Side-chain chemistry between a minibinder and a HotDog ACOT-type domain

The surface that the binder covers combines an exposed strand with neighbouring helices, where hydrophobic patches lie beside a cluster of acidic and basic residues. It belongs to a HotDog ACOT-type domain-containing protein from Gastropoda, and the sequence used may represent a single domain. All structures and binding effects described here are computed; none is measured.

Target sequence: MTDSYQEVIIPLGQDQEVRQKYLTSMQGFRFGRILEDMDTFAGLICYTHNQDPSKGQNMKSPLSTVTALVDRIDMHGVALSPFKDVRMCGHVTWVGRSSMEVTMIVEQDMDGTREQVLTARFVMVARNPETKK

Starting binder, 93 residues: SRLERLARRIMRKVEEKVEEVMEEDPERFNKPGGMALLIPFDELEDEEEVREVERYLERMARRFARRKGIKFKLLEVVERPGGEVRFIFMFGR

In the starting model, the binder's first strand pairs with the backbone of target Glu7 and Ile9. Its first helix offers basic residues to target Asp15, Glu17 and Asp85, while its second and third strands cross the target helix bearing Arg33, Glu36, Asp37, Thr40 and Leu44. Each variant is made from, and compared with, the best design so far, called the template.

Glutamine in place of Lys17 probably leaves binding looser than in the template. The lysine, on the first helix, forms a salt bridge with target Asp85, which a neutral amide cannot do. That loss may matter, although the variant cannot be placed reliably on the target.

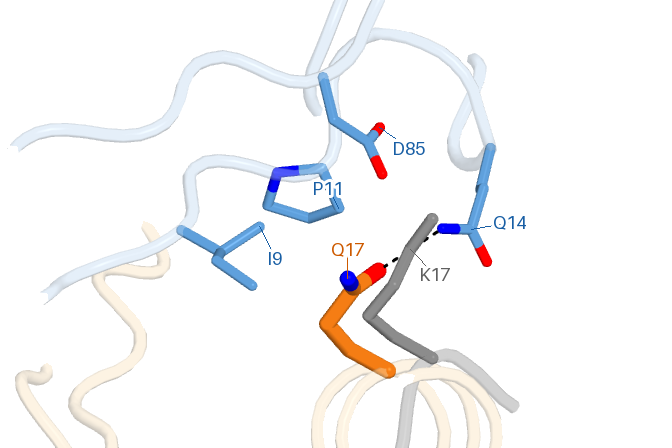
Glutamine in place of binder Lys17 near target Ile9, Pro11, Gln14 and Asp85, with the old side chain gray, the new one orange and target residues blue. Dashes in these pictures mark polar contacts in a single prediction; a bond that most other predictions lack is treated as absent in the text.

With asparagine in place of Glu20, the binder is predicted to end up binding worse. This first-helix glutamate lies near target Asp85, so removing its charge might have relieved a repulsion. The variant has no dependable docked structure, and the contacts do not explain the result.

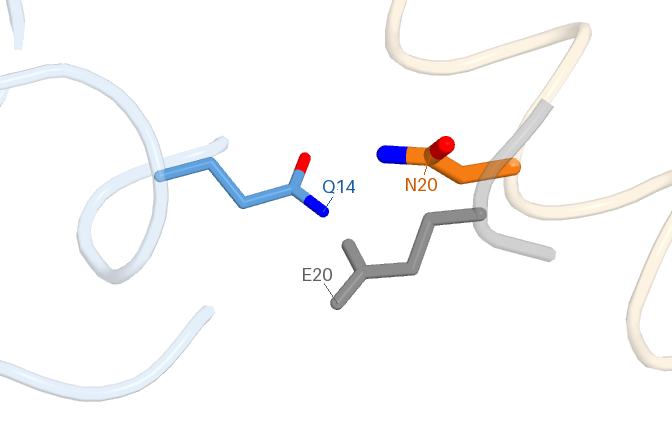
Asparagine in place of binder Glu20, with target Gln14.

Aspartate in place of Arg86 renders the modelled binder far stickier toward the target. On the third strand, the arginine bridges to target Glu36 and Asp37 and hydrogen-bonds to Thr40. Aspartate pairs instead with target Arg33, despite lying near Asp37, while binder Arg80 gains contact with Arg33 and a salt bridge to Asp37. Two binder arginines may have crowded too much positive charge around Arg33. This variant becomes the template.

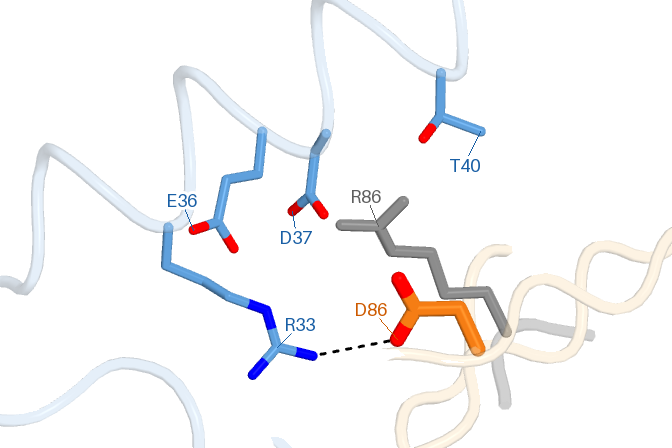
Aspartate in place of binder Arg86, with target Arg33, Glu36, Asp37 and Thr40.

According to the prediction, phenylalanine in place of Pro40 makes the binder far worse at holding the target. The proline, in the first strand, nestles against target Val18 and Lys21. No trustworthy complex emerges for the variant, perhaps because a large aromatic ring does not fit there.

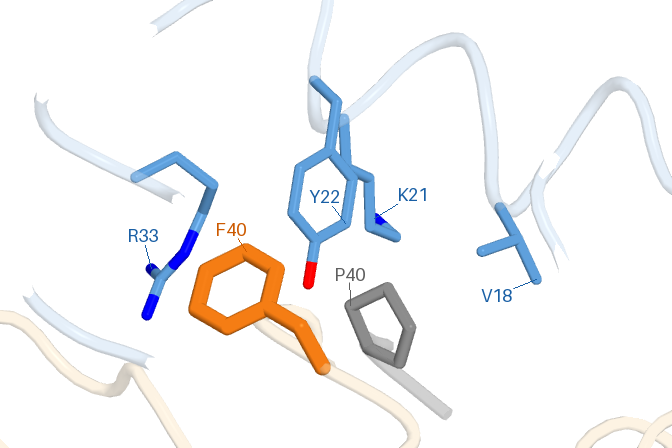
Phenylalanine in place of binder Pro40, with target Val18, Lys21, Tyr22 and Arg33.

Aspartate in place of Glu84 is expected to loosen binding. Either acid reaches from the third strand to target Arg33, but with the shorter one, binder Arg80 no longer rests against that arginine. The cost may therefore come through a neighbour.

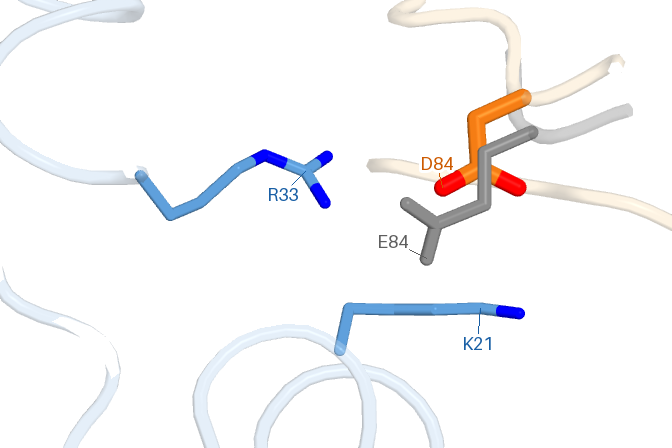
Aspartate in place of binder Glu84, with target Lys21 and Arg33.

As for aspartate in place of Phe41, predicted binding ends up far worse. This first-strand phenylalanine only grazes target Lys21, so its interface contacts explain little. The variant's placement is uncertain, and one possibility is that the ring supports the binder's own fold.

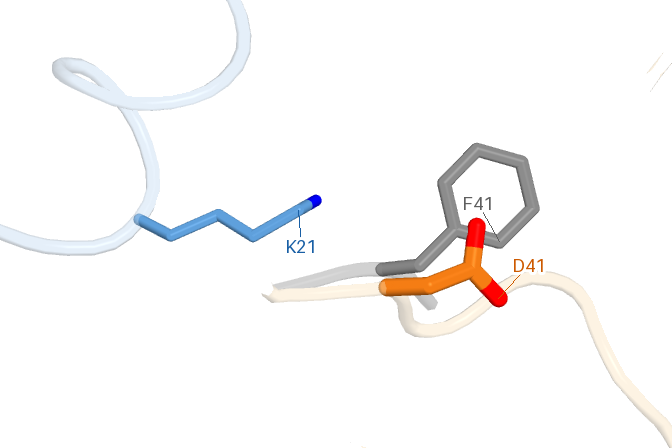
Aspartate in place of binder Phe41, with target Lys21.

In the model, leucine in place of Arg80 renders the binder much stickier. The second-strand arginine forms salt bridges with target Glu36 and Asp37 but also presses against the like-charged Arg33. Leucine merely brushes target Arg33, Glu36 and Thr40. Elsewhere, binder Arg28 and Leu37 gain packing against target Glu7 and Pro11, respectively, while binder Met35 leaves target Ile9. Removing charge beside Arg33 seems to be worth more than the lost bridges, and the mutation joins Asp86 in the template.

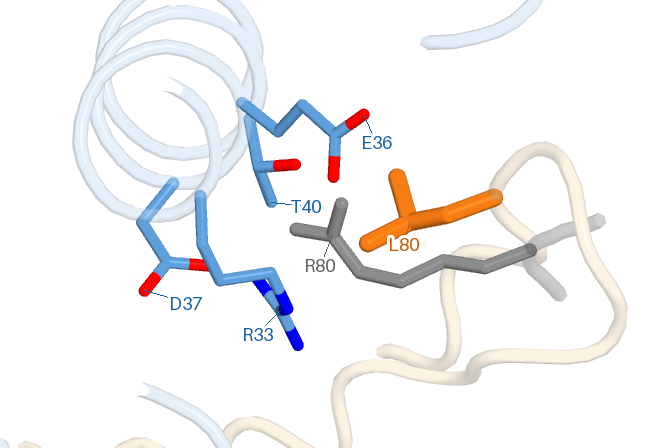
Leucine in place of binder Arg80, with target Arg33, Glu36, Asp37 and Thr40.

Arginine in place of Asp86, a return to the starting residue, is predicted to make the binder far worse at holding the target. The bridges to target Glu36 and Asp37 return, but attraction to Arg33 gives way to a meeting of positive charges. Aspartate's advantage thus appears not to depend on binder Arg80.

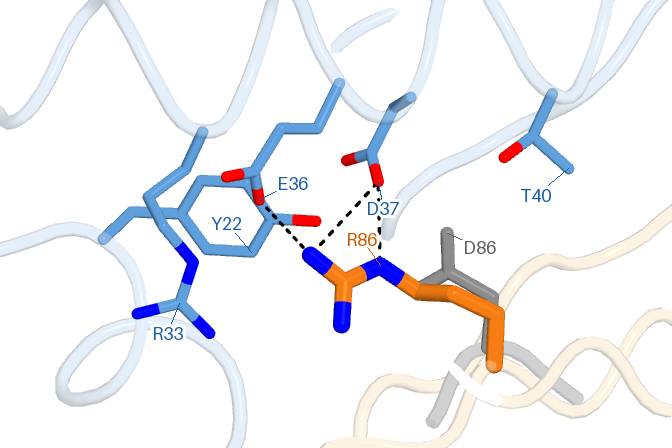
Arginine in place of binder Asp86, with target Tyr22, Arg33, Glu36, Asp37 and Thr40.

Methionine in place of Leu37 is probably indistinguishable from the template in computed binding. The first-strand leucine lies against target Ile9 and Pro11, whereas methionine only skims Val8 and Ile9. Close packing here seems dispensable, but the template keeps leucine.

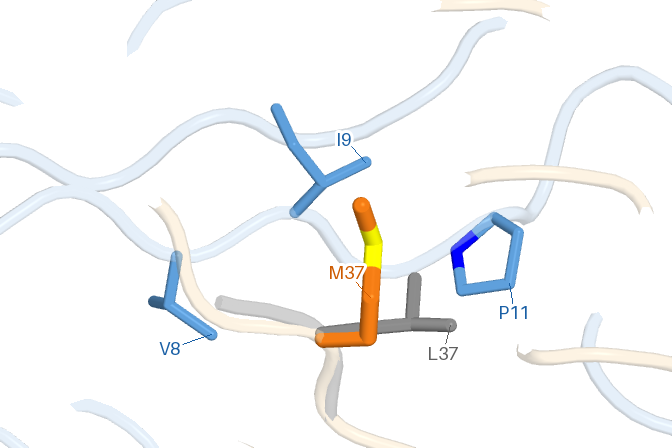
Methionine in place of binder Leu37, with target Val8, Ile9 and Pro11.

With aspartate in place of Ile39, the binder is expected to bind far worse. The isoleucine gives the first strand a hydrophobic contact with target Pro11, and without it the model settles on no reliable arrangement. A carboxylate is plausibly costly to shield from water in this nonpolar setting.

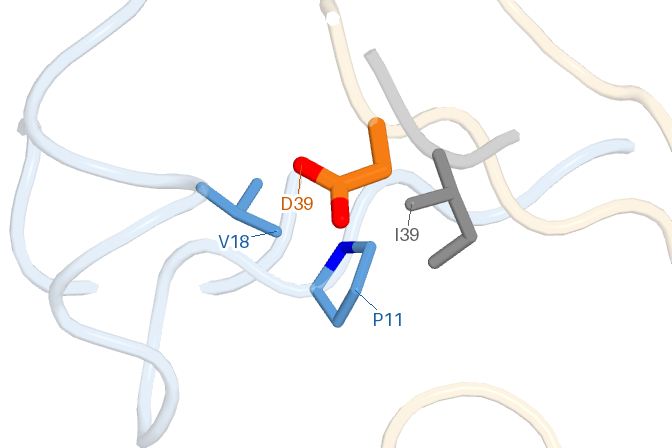
Aspartate in place of binder Ile39, laid onto the earlier design's pose, with target Pro11 and Val18.

Aspartate in place of Glu84, now on the template carrying Leu80, leaves the modelled binder about as sticky as before. Glutamate here bridges to target Arg30 and Arg33 while lying near Glu36; aspartate keeps only the Arg33 bridge. Losing both an attraction and a repulsion may balance out, and the earlier penalty evidently depends on context. Glutamate stays.

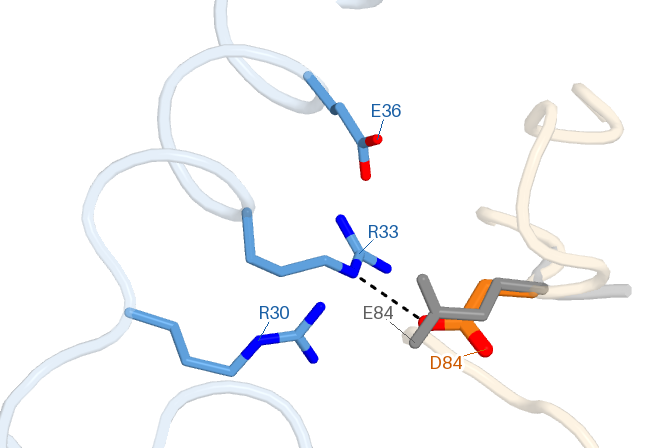
Aspartate in place of binder Glu84, with target Arg30, Arg33 and Glu36.

According to the prediction, arginine in place of Lys17 weakens the binder's hold. The salt bridge to target Asp85 survives, but the lysine's packing against target Ile9 is lost, and binder Glu43 comes near the like-charged target Glu17. Taken with the glutamine variant, this suggests that both the shape and the charge of lysine matter.

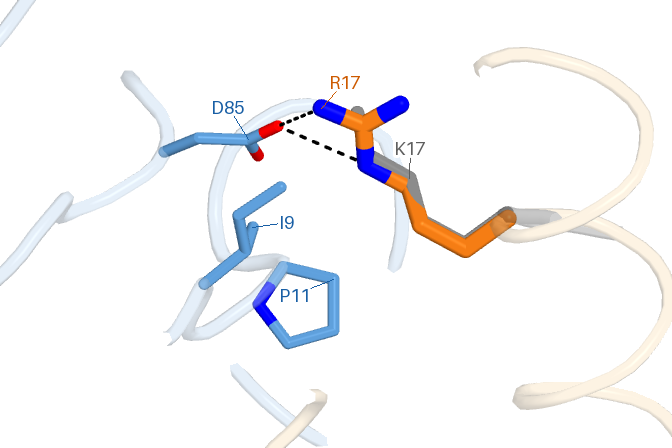
Arginine in place of binder Lys17, with target Ile9, Pro11 and Asp85.

Glycine in place of Ala36 gives tighter predicted binding than the template. The first-strand alanine touches target Val8 and makes a backbone hydrogen bond with Ile9. Glycine gives up the Val8 contact but pairs with both Ile9 and Glu7, recovering a bond present in the starting model. Binder Met35 also settles against those two residues, and binder Leu74 against target Leu44, although packing by binder Arg28 and Leu37 is reduced. Removing the methyl group may let the strands sit together more easily. The mutation is carried forward.

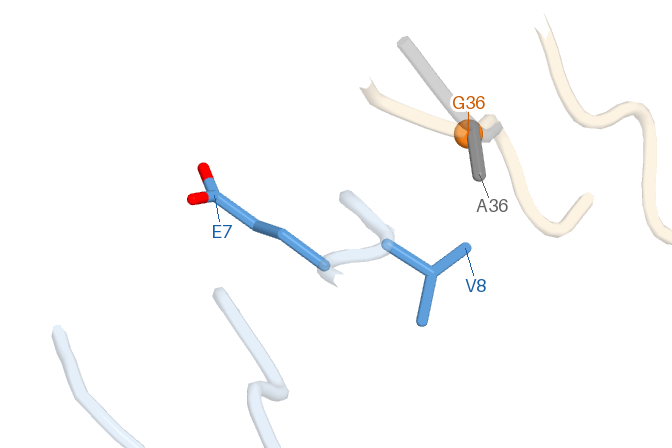
Glycine in place of binder Ala36, with target Glu7 and Val8.

As for phenylalanine in place of Leu80, the binder is predicted to bind about as well as before. The ring lies more fully against target Arg33 and Glu36 than leucine does, but binder Ile88 loses contact with target Leu44. These changes may offset each other, and leucine is retained.

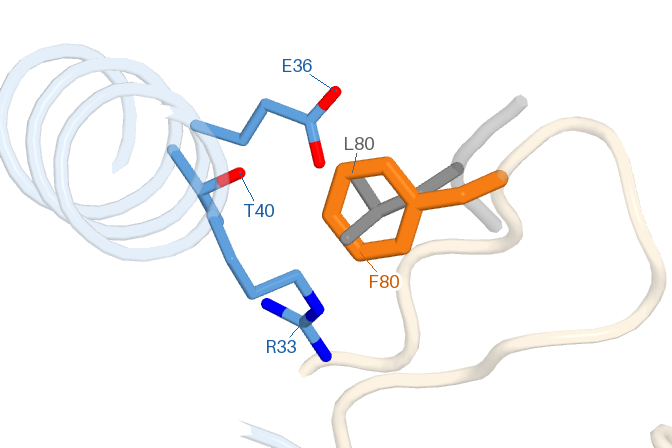
Phenylalanine in place of binder Leu80, with target Arg33, Glu36 and Thr40.

Arginine in place of Asp86, this time alongside Gly36, renders the modelled binder less sticky. It again exchanges the bridge to target Arg33 for bridges to Glu36 and Asp37, and binder Glu84 loses its pairing with target Arg30. Positive charge beside Arg33 remains the likely liability.

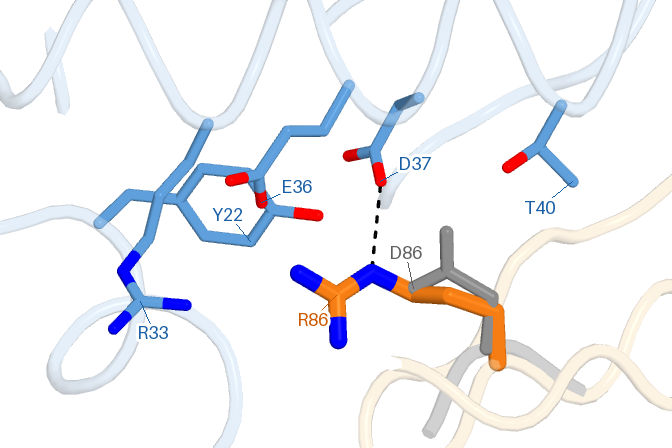
Arginine in place of binder Asp86, with target Tyr22, Arg33, Glu36, Asp37 and Thr40.

Phenylalanine in place of Gly36 is computed to make the binder worse at holding the target. The backbone pairing persists, and the ring reaches target Gln6, Glu7, Val8 and Leu44. However, binder Met35, Leu74 and Met90 lose their respective contacts with target Glu7, Leu44 and Gln6. The added bulk seems to displace its neighbours, consistent with glycine's advantage over alanine.

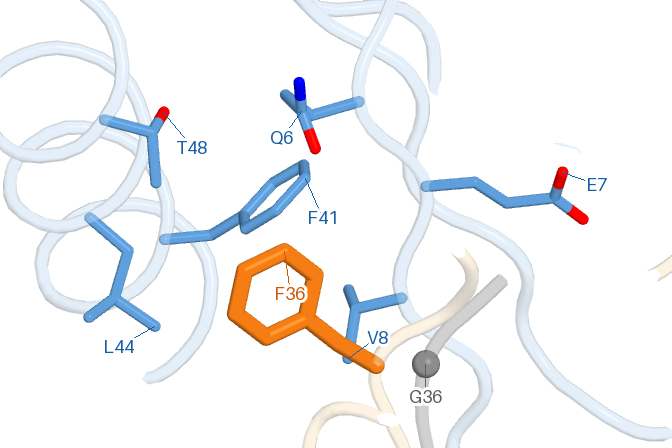
Phenylalanine in place of binder Gly36, with target Gln6, Glu7, Val8, Phe41, Leu44 and Thr48.

Asparagine in place of Gly34 yields predicted binding much like the template's. The loop glycine has no lasting contact with the target, whereas asparagine touches and hydrogen-bonds to target Gln6 and pairs with the backbone of Glu7. These exposed bonds may simply replace bonds to water, and the mutation is not kept.

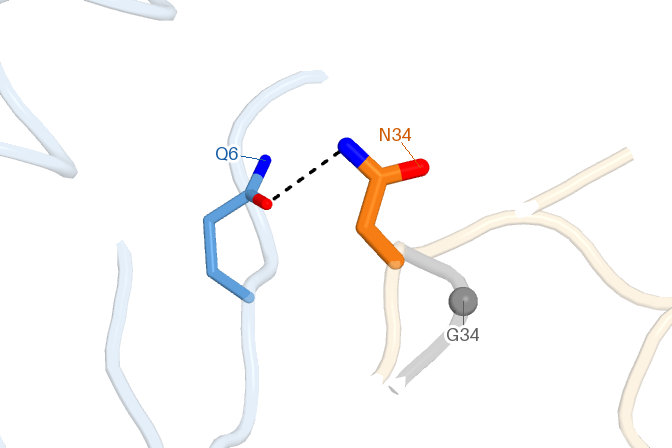
Asparagine in place of binder Gly34, with target Gln6.

With aspartate in place of Leu80, the binder ends up binding worse in the prediction. A light, neutral contact becomes a negative charge near target Glu36, and binder Lys13, Pro40 and Glu76 lose packing against target Val18, Tyr22 and Leu44, respectively. Since arginine also fares worse than leucine, this position appears to disfavor either charge.

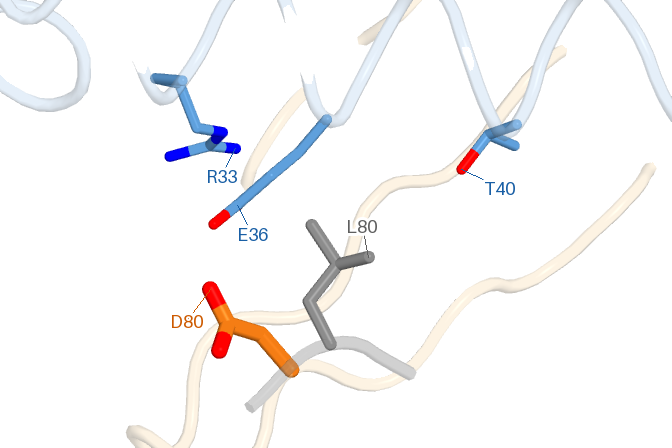
Aspartate in place of binder Leu80, with target Arg33, Glu36 and Thr40.

The best design overall carries glycine in place of Ala36, leucine in place of Arg80 and aspartate in place of Arg86. It is predicted to bind far better than the starting design, and its interface is modelled with confidence.

Final sequence: SRLERLARRIMRKVEEKVEEVMEEDPERFNKPGGMGLLIPFDELEDEEEVREVERYLERMARRFARRKGIKFKLLEVVELPGGEVDFIFMFGR

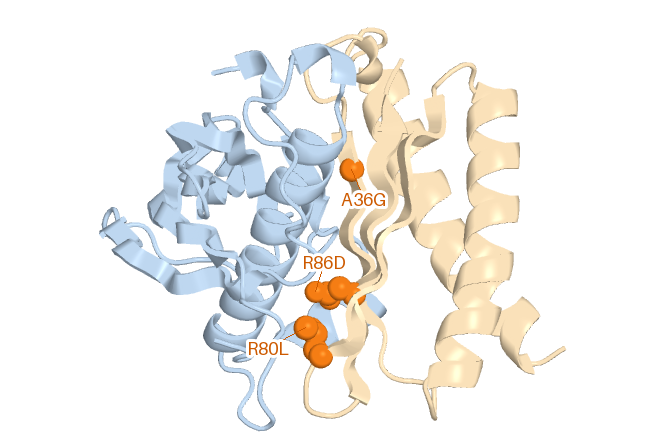
The whole final complex, with the target pale blue, the binder pale orange and the side chains that differ from the start as orange spheres.

The predictions favor a binder whose first strand pairs with the backbone of target Glu7 and Ile9, with glycine rather than a larger residue at binder position 36. Along that strand they favor hydrophobic Ile39 against target Pro11, compact Pro40 against target Val18, Lys21 and Tyr22, and retention of binder Phe41. Aspartate at 39 or 41 and phenylalanine at 40 carry large predicted penalties. On the first helix, Lys17 is the preferred partner for target Asp85, and binder Glu20 is better kept, for reasons that remain unclear.

Across the target's charged helix, the predictions favor acidic residues at binder positions 84 and 86, facing target Arg30 and Arg33, and an uncharged, hydrophobic residue such as leucine or phenylalanine at binder position 80. Arginine at 86 and either charge at 80 are best avoided. On this mixed surface, a salt bridge appears useful only when weighed against the like charges that it brings together.